Student: What is the target, and where does the binder sit?

Tutor: It is RelE, an addiction module toxin from the DPANN group. A 71-residue helical minibinder sits across a target helix, the following loop and neighboring strands. All structures and outcomes here are computed, not measured.

Student: The target sequence is: MQDDKQIRVKYSPDFEKQLKDLRDAIKEKDSKFHRQLLTAVEREKDHLFINPHRGTQIPKRQIPKEYVVRYGVTNLWKINLPDYWRMVYTITGSELEIISILLEFMDHPTYDKKFGYRKK

The starting binder is: SEEEENRELEKEYQEALAEYTPEERKVLEETASFLFSQVSEREALEILLNVLRNPRDAVKEYVEELRRKRQ

Modelled complex:
Amino acid sequence: MQDDKQIRVKYSPDFEKQLKDLRDAIKEKDSKFHRQLLTAVEREKDHLFINPHRGTQIPKRQIPKEYVVRYGVTNLWKINLPDYWRMVYTITGSELEIISILLEFMDHPTYDKKFGYRKK
Amino acid sequence: SEEEENRELEKEYQEALAEYTPEERKVLEETASFLFSQVSEREALEILLNVLRNPRDAVKEYVEELRRKRQ
């Protein structure tokens, strides 16, 4: 066995709220997009139990200070979702475990504002 | 011992935290609460020290950014 570490996936409070809001939106007004998004989020969560490095790593210099301060991240990864939505997560852990913490998922305008804005 | 090491890490964390303003420390309280809920005490303290010692002064710059957005 090359890796004895346990792989765990956890949610930030923001991620949990976003999932709850998405499920509530589907119940209130069932839309194809909301179902596709939820399915994709859950599928990618399941994939992270198999391979924490499934996403694309965001270069350290491009990590917004918000994530460094609010979540203590030293690394940040993104996964593409339907309609240009993005899911972001960080990998942490110890000698005994690898923990992927799902932080947020967001639409393209929100992602661009946080990651791709030219102002600075 | 493990208890002694954690106590030393906690002391080191409190000393580093003292270099920050009350406003900055309040933001860091939320971060600390999150980390202690997700990982072990030792790992949380190590991560918090990395945040406080961030070479880009992330804490000070983030709080300053929040202040500017409120104006």
């Amino acid at each position: 066995m090359q890796d004895d570490k346990q792989i765990r996936v956890k949610y930030s409070p923001d991620f949990e709220k976003q999932l709850k809001d998405l499920r509530d939106a589907i119940k209130e007004k069932d839309s194809k997009f909301h179902r596709q998004l939820l399915t994709a989020v859950e599928r990618e969560k399941d994939h992270l139990f198999i391979n924490p490095h499934r996403g694309t790593q965001i270069p350290k210099r491009q990590i917004p200070k918000e994530y460094v301060v609010r979540y203590g991240v030293t690394n940040l990864w993104k996964i593409n979702l339907p309609d240009y939505w993005r899911m972001v997560y960080t990998i942490t852990g110890s000698e005994l475990e690898i923990i992927s913490i799902l932080l947020e998922f967001m639409d393209h305008p929100t992602y661009d504002k946080k990651f791709g804005y030219r102002k600075k | 011992s493990e208890e002694e090491e954690n106590r030393e890490l906690e002391k080191e964390y409190q000393e580093a935290l003292a270099e920050y303003t009350p406003e900055e420390r309040k933001v860091l309280e939320e971060t600390a609460s999150f980390l202690f809920s997700q990982v072990s005490e030792r790992e949380a303290l190590e991560i918090l020290l990395n945040v406080l010692r961030n070479p880009r002064d992330a804490v000070k710059e983030y709080v300053e950014e929040l202040r500017r957005k409120r104006q």

What's the verdict on the binder mutations Val39Phe and Ala58Thr?

Tutor: Unfavorable: much weaker predicted binding. Val39 grazes target Thr92 and Ile99, while Ala58 rests against target Val68. The variant has no reliable placement; either larger side chain might crowd the interface.

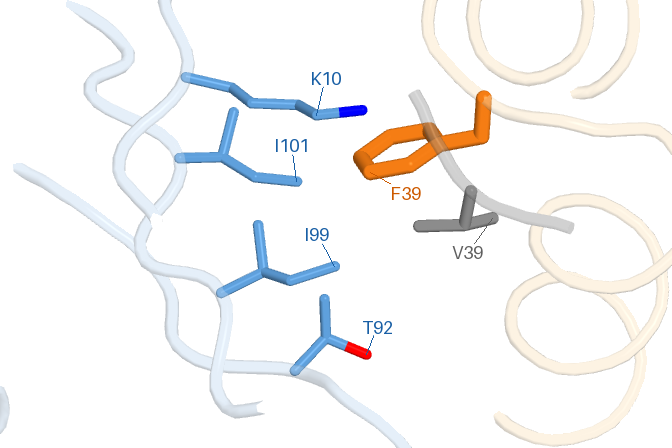
Val39Phe near target Thr92 and Ile99, with the old side chain gray, the new one orange and target residues blue. In every panel, a dashed line is a polar contact in that particular model; some don't hold up in repeat predictions, and the text doesn't count them.

Student: How would Thr31Ile with Glu61Lys change the interaction?

Tutor: It is predicted to weaken greatly, leaving no dependable pose. Isoleucine cannot reproduce Thr31's hydrogen bond to the target's Val69 backbone, and lysine would replace Glu61's salt bridge to target Lys65 with like charges.

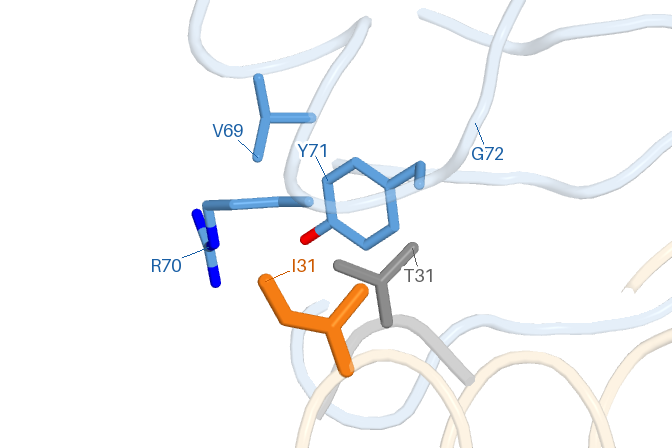
Thr31Ile, overlaid on the earlier pose, beside target Val69 and Arg70.

Student: Is the Arg56Glu, Ala58Gln variant stronger than the best design so far?

Tutor: No, it is computed to be far weaker, its placement uncertain. Arg56 only brushes the target around Lys60 and Arg61, so its contacts explain little. Glutamine may be too long beside target Val68.

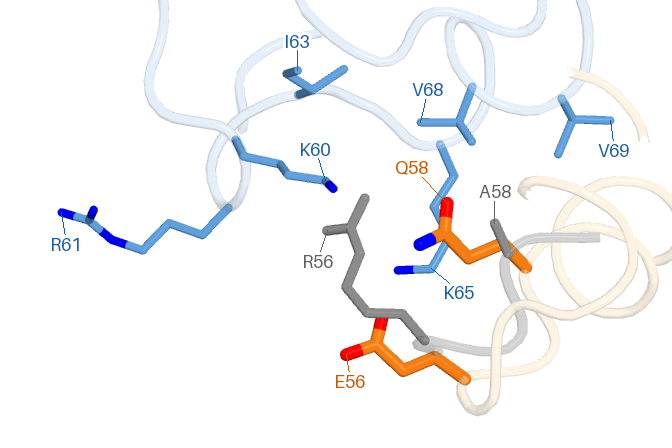
Ala58Gln and Arg56Glu near target Lys60, Arg61 and Val68.

Student: What happens with Glu43Gln and Arg56Trp?

Tutor: Predicted binding gets much weaker, and no clear complex emerges. Glu43 hydrogen-bonds to the target's Gly93 backbone. Glutamine should ease repulsion from nearby target Glu97, but might disturb that bond, or tryptophan might fit poorly.

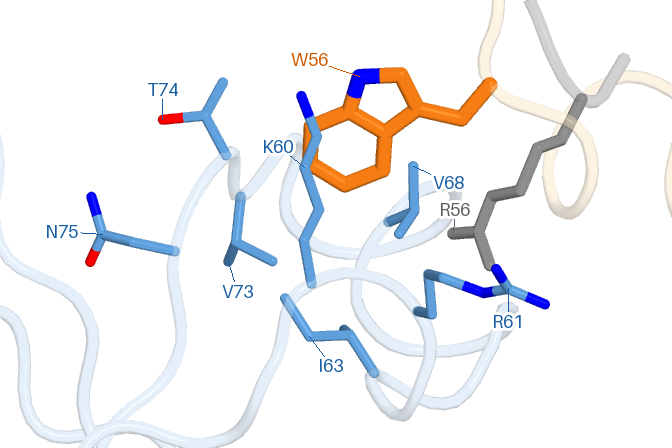
Arg56Trp near target Lys60, Arg61 and Ile63.

Student: Would Val27Leu, Glu43Pro, Ala58Leu and Glu61Trp make it bind differently?

Tutor: Yes, far more weakly in the prediction, without a settled pose. Proline could distort the binder's third helix, leucine could crowd target Val68, and tryptophan cannot keep the salt bridge to target Lys65.

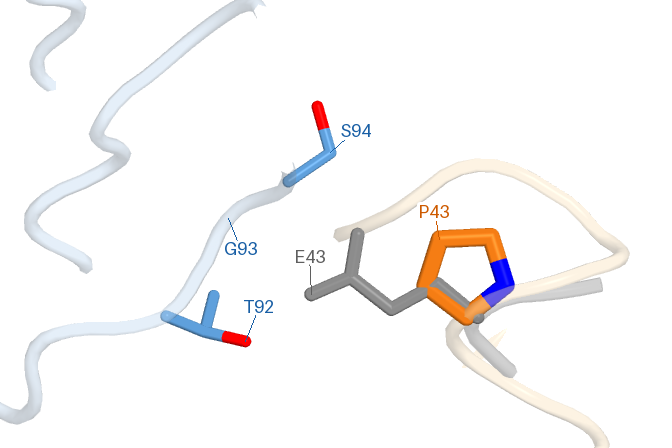
Glu43Pro, overlaid on the earlier pose, beside target Gly93.

Student: Is Glu43Ser with Ile47Phe an improvement?

Tutor: No, it's a large predicted step backward, with no trustworthy new contacts. Serine may fall short of target Gly93, while a rigid ring may not fit where Ile47 meets target Gly72.

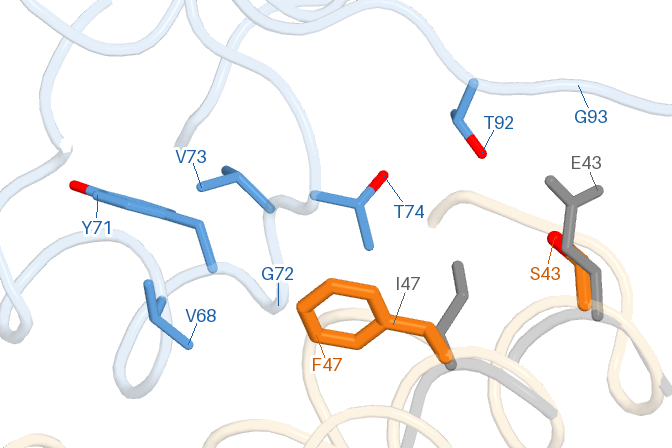
Glu43Ser and Ile47Phe, overlaid on the earlier pose, near target Gly72 and Gly93.

Student: What's the verdict on Phe34Tyr, Gln38Tyr, Arg56Tyr and Tyr62Asn?

Tutor: Very unfavorable for modelled binding, and the pose is unresolved. Phe34 nestles against target Ser12, Pro13, Tyr71 and Ile101; Tyr62 covers target Glu66, Val69 and Arg70. Adding a hydroxyl to one ring or removing the other could spoil that packing.

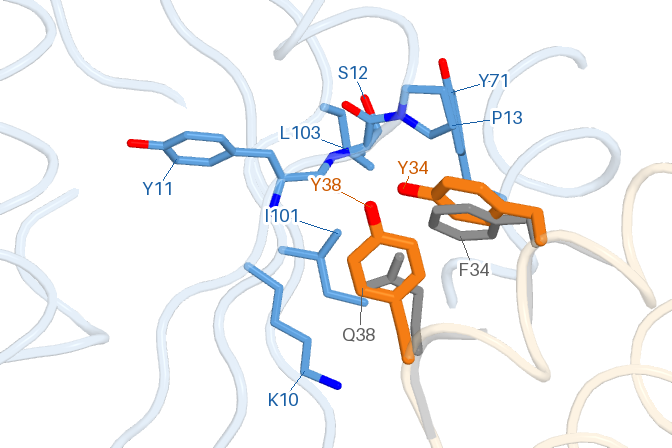
Phe34Tyr and Gln38Tyr, overlaid on the earlier pose, near target Pro13, Tyr71 and Ile101.

Student: How would Gln38Arg and Ala58Arg change the interaction?

Tutor: They are expected to weaken it sharply. Gln38 has a backbone hydrogen bond with target Lys10, and Ala58 lies near target Lys65. Added positive charge could be repelled at either spot, though there is no credible pose to check.

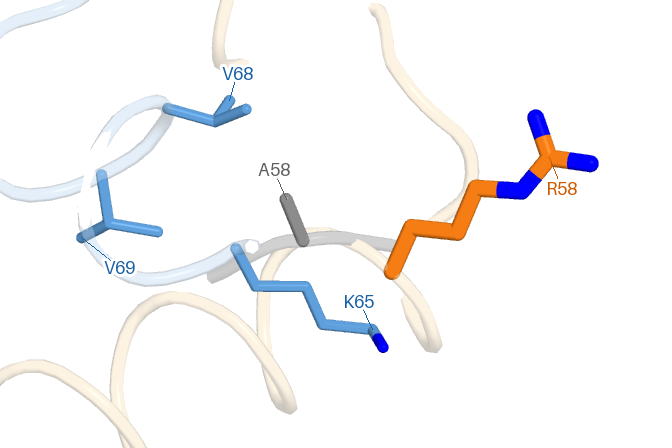
Ala58Arg, overlaid on the earlier pose, beside target Lys65 and Val68.

Student: Is the Val39Ile, Glu61Trp variant a stronger binder?

Tutor: No, it is predicted to be far weaker and cannot be placed reliably. Val39Ile is conservative and peripheral, so I suspect the loss of Glu61's pairing with target Lys65, but this trial doesn't separate them.

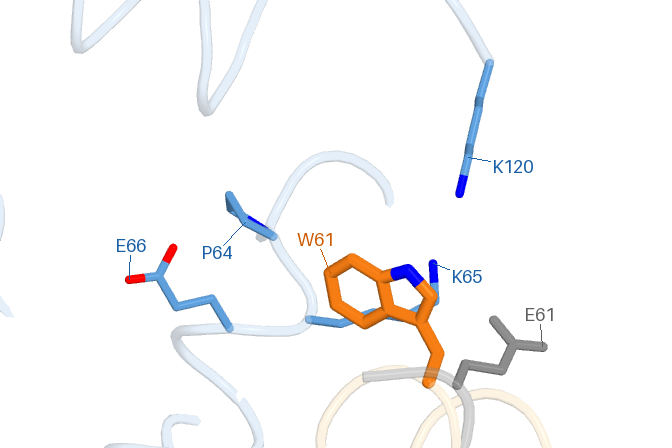
Glu61Trp, overlaid on the earlier pose, beside target Lys65 and Glu66.

Student: What happens with Glu43Ser, Ile47Lys, Val51Phe and Arg56Leu?

Tutor: Computed binding falls steeply, with no convincing arrangement. Ile47 and Val51 both lie against target Gly72, where a close backbone approach may leave little room for phenylalanine. The starting binder remains the best design so far.

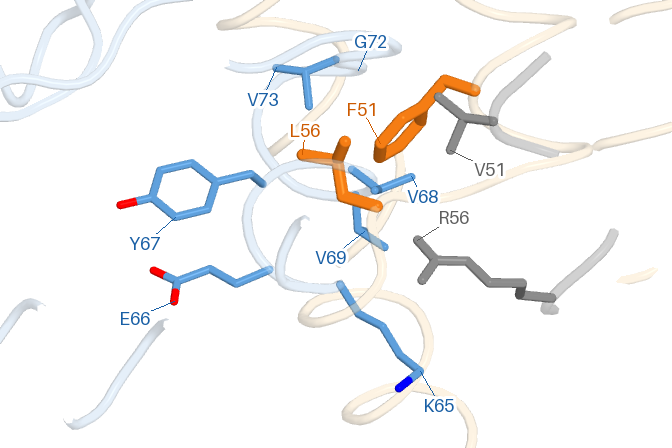
Arg56Leu and Val51Phe, overlaid on the earlier pose, near target Val68 and Gly72.

Student: Would Val27Ile with Ile47Arg bind any differently?

Tutor: Yes, much more strongly, by prediction. Where Ile47 simply touched target Gly72, arginine hydrogen-bonds to the target's Gly72 and Ile91 backbones and to its Thr92, and leans on its Thr74. That long hydrogen-bond donor probably explains the gain, since position 27 still only skims target Val69. Although Glu43 loses its packing against target Gly93, both mutations carry forward.

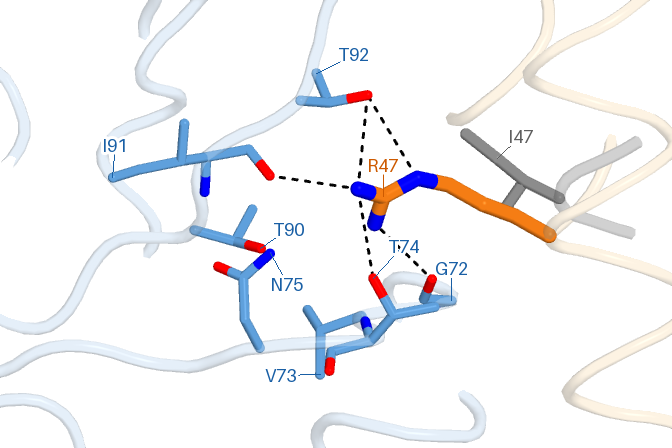
Ile47Arg among target Gly72, Thr74, Ile91 and Thr92.

Student: Do Thr31Ile, Leu35His, Arg47Asn and Ala58Phe improve on that design?

Tutor: No, they're a major predicted setback, leaving the pose undetermined. Asparagine is probably too short for Arg47's network, and isoleucine lacks Thr31's hydroxyl. Phenylalanine may also crowd target Lys65 and Val68, whereas Leu35 has little contact to lose.

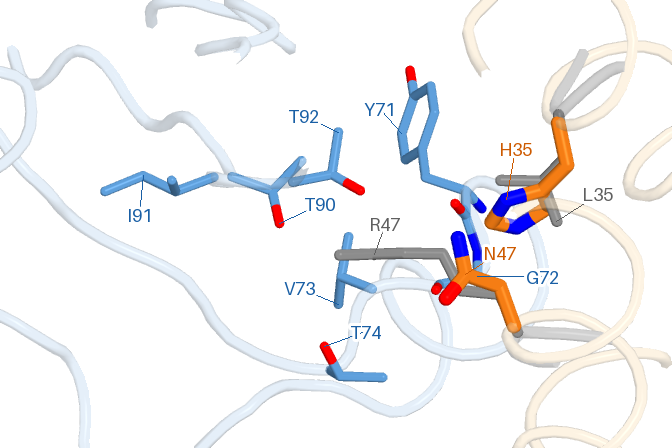
Arg47Asn and Leu35His, overlaid on the earlier pose, near target Tyr71, Gly72 and Thr92.

Student: What's the verdict on Ser33Lys, Gln38Met, Pro55Lys and Ala58Thr?

Tutor: Favorable: stronger predicted binding, and all four carry forward. Met38 keeps the backbone bond to target Lys10 and the contact with target Ile101, adding packing against the target's Lys10 and Tyr11, as suits a flexible, nonpolar chain. Lys55 reaches target Val68, where proline had no lasting contact. Thr58 retains alanine's partners, and position 33 stays unengaged. Target Lys65 also gains packing from binder Tyr62 and a salt bridge with binder Glu65.

No single mutation can claim the gain. Ala58Thr also appeared in the first trial, so that loss may reflect Val39Phe or the different background.

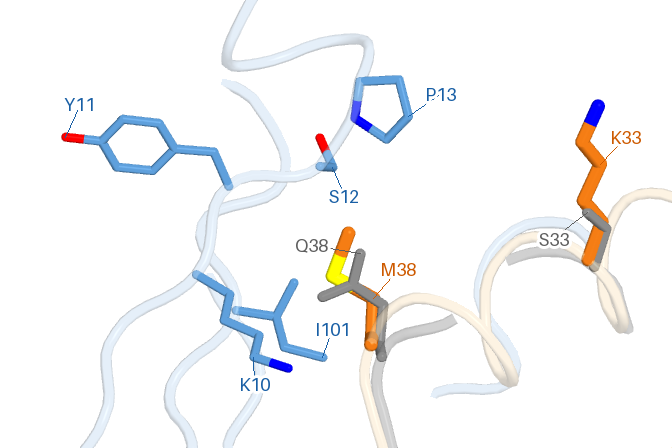
Gln38Met and Ser33Lys with target Lys10, Tyr11 and Ile101.

Student: How would Phe34Ser and Lys55Trp change the interaction?

Tutor: They would greatly weaken it, the prediction says. Serine gives up the ring's contacts with target Ser12 and Tyr71 and hardly reaches target Pro13. Met38 also loses its bond and packing with target Lys10. Trp55 adds contact with target Lys60, and Thr31 with target Tyr71, apparently too little to compensate.

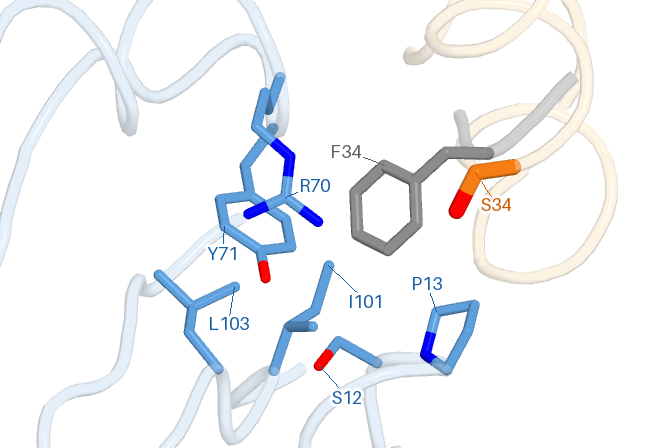
Phe34Ser beside target Ser12, Pro13 and Tyr71.

Student: Is the Glu43His, Arg47His, Glu61Trp, Glu65Tyr variant stronger than the best design so far?

Tutor: No, far weaker as modelled. His47 keeps bonds to target Gly72 and Thr92 but drops the one to target Thr74. Target Lys65 still touches position 61, yet loses its salt bridge with Glu65 and its packing with Tyr62. These losses seem to outweigh gains such as His43's bond to the target's Gly93 backbone.

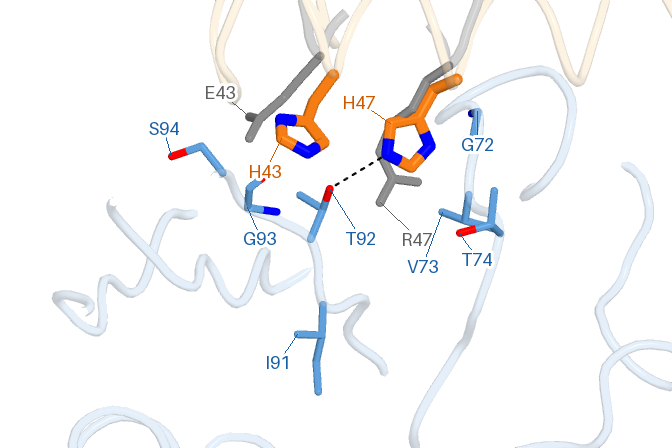
Arg47His and Glu43His near target Thr74, Thr92 and Gly93.

Student: What happens with Ile27Gln, Val51Tyr, Glu61Asp and Tyr62Ile?

Tutor: Expected binding gets much weaker, with no well-defined complex. Isoleucine probably cannot match Tyr62's broad coverage of the target helix, tyrosine may be too bulky at target Gly72, and aspartate shortens the reach toward target Lys65.

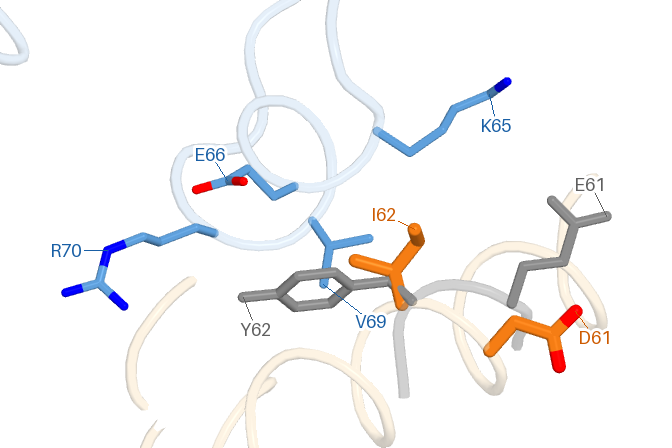
Tyr62Ile and Glu61Asp, overlaid on the earlier pose, beside target Lys65, Glu66, Val69 and Arg70.

Student: Which design is best overall?

Tutor: The one combining Val27Ile, Ser33Lys, Gln38Met, Ile47Arg, Pro55Lys and Ala58Thr. Its interface is confidently modelled, and its predicted binding is far stronger than the start's.

Its sequence is: SEEEENRELEKEYQEALAEYTPEERKILEETAKFLFSMVSEREALERLLNVLRNKRDTVKEYVEELRRKRQ

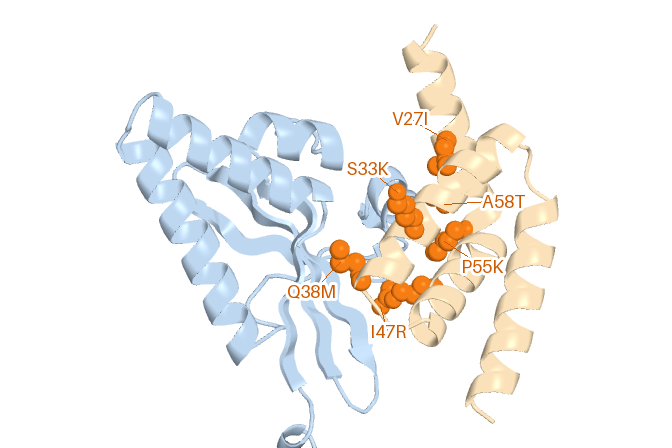
The final complex, with the target pale blue, the binder pale orange and side chains that differ from the start as orange spheres.

Student: So what does this target want from a binder?

Tutor: The predictions favor a long hydrogen-bond donor, Arg47, facing target Gly72, Thr74 and Thr92. On the binder's second helix, they favor aromatic Phe34 against target Pro13 and Tyr71, flexible, nonpolar Met38 against the target strands, and Thr31's hydroxyl at the target's Val69 backbone. Along the target helix, they favor the binder's broad Tyr62 ring, long Lys55, and acidic Glu61 and Glu65 near target Lys65.

They argue for keeping binder positions 51 and 58 compact, and against shrinking 34, 47 or 62 or removing those acids. Because every trial combines mutations, each preference remains an inference.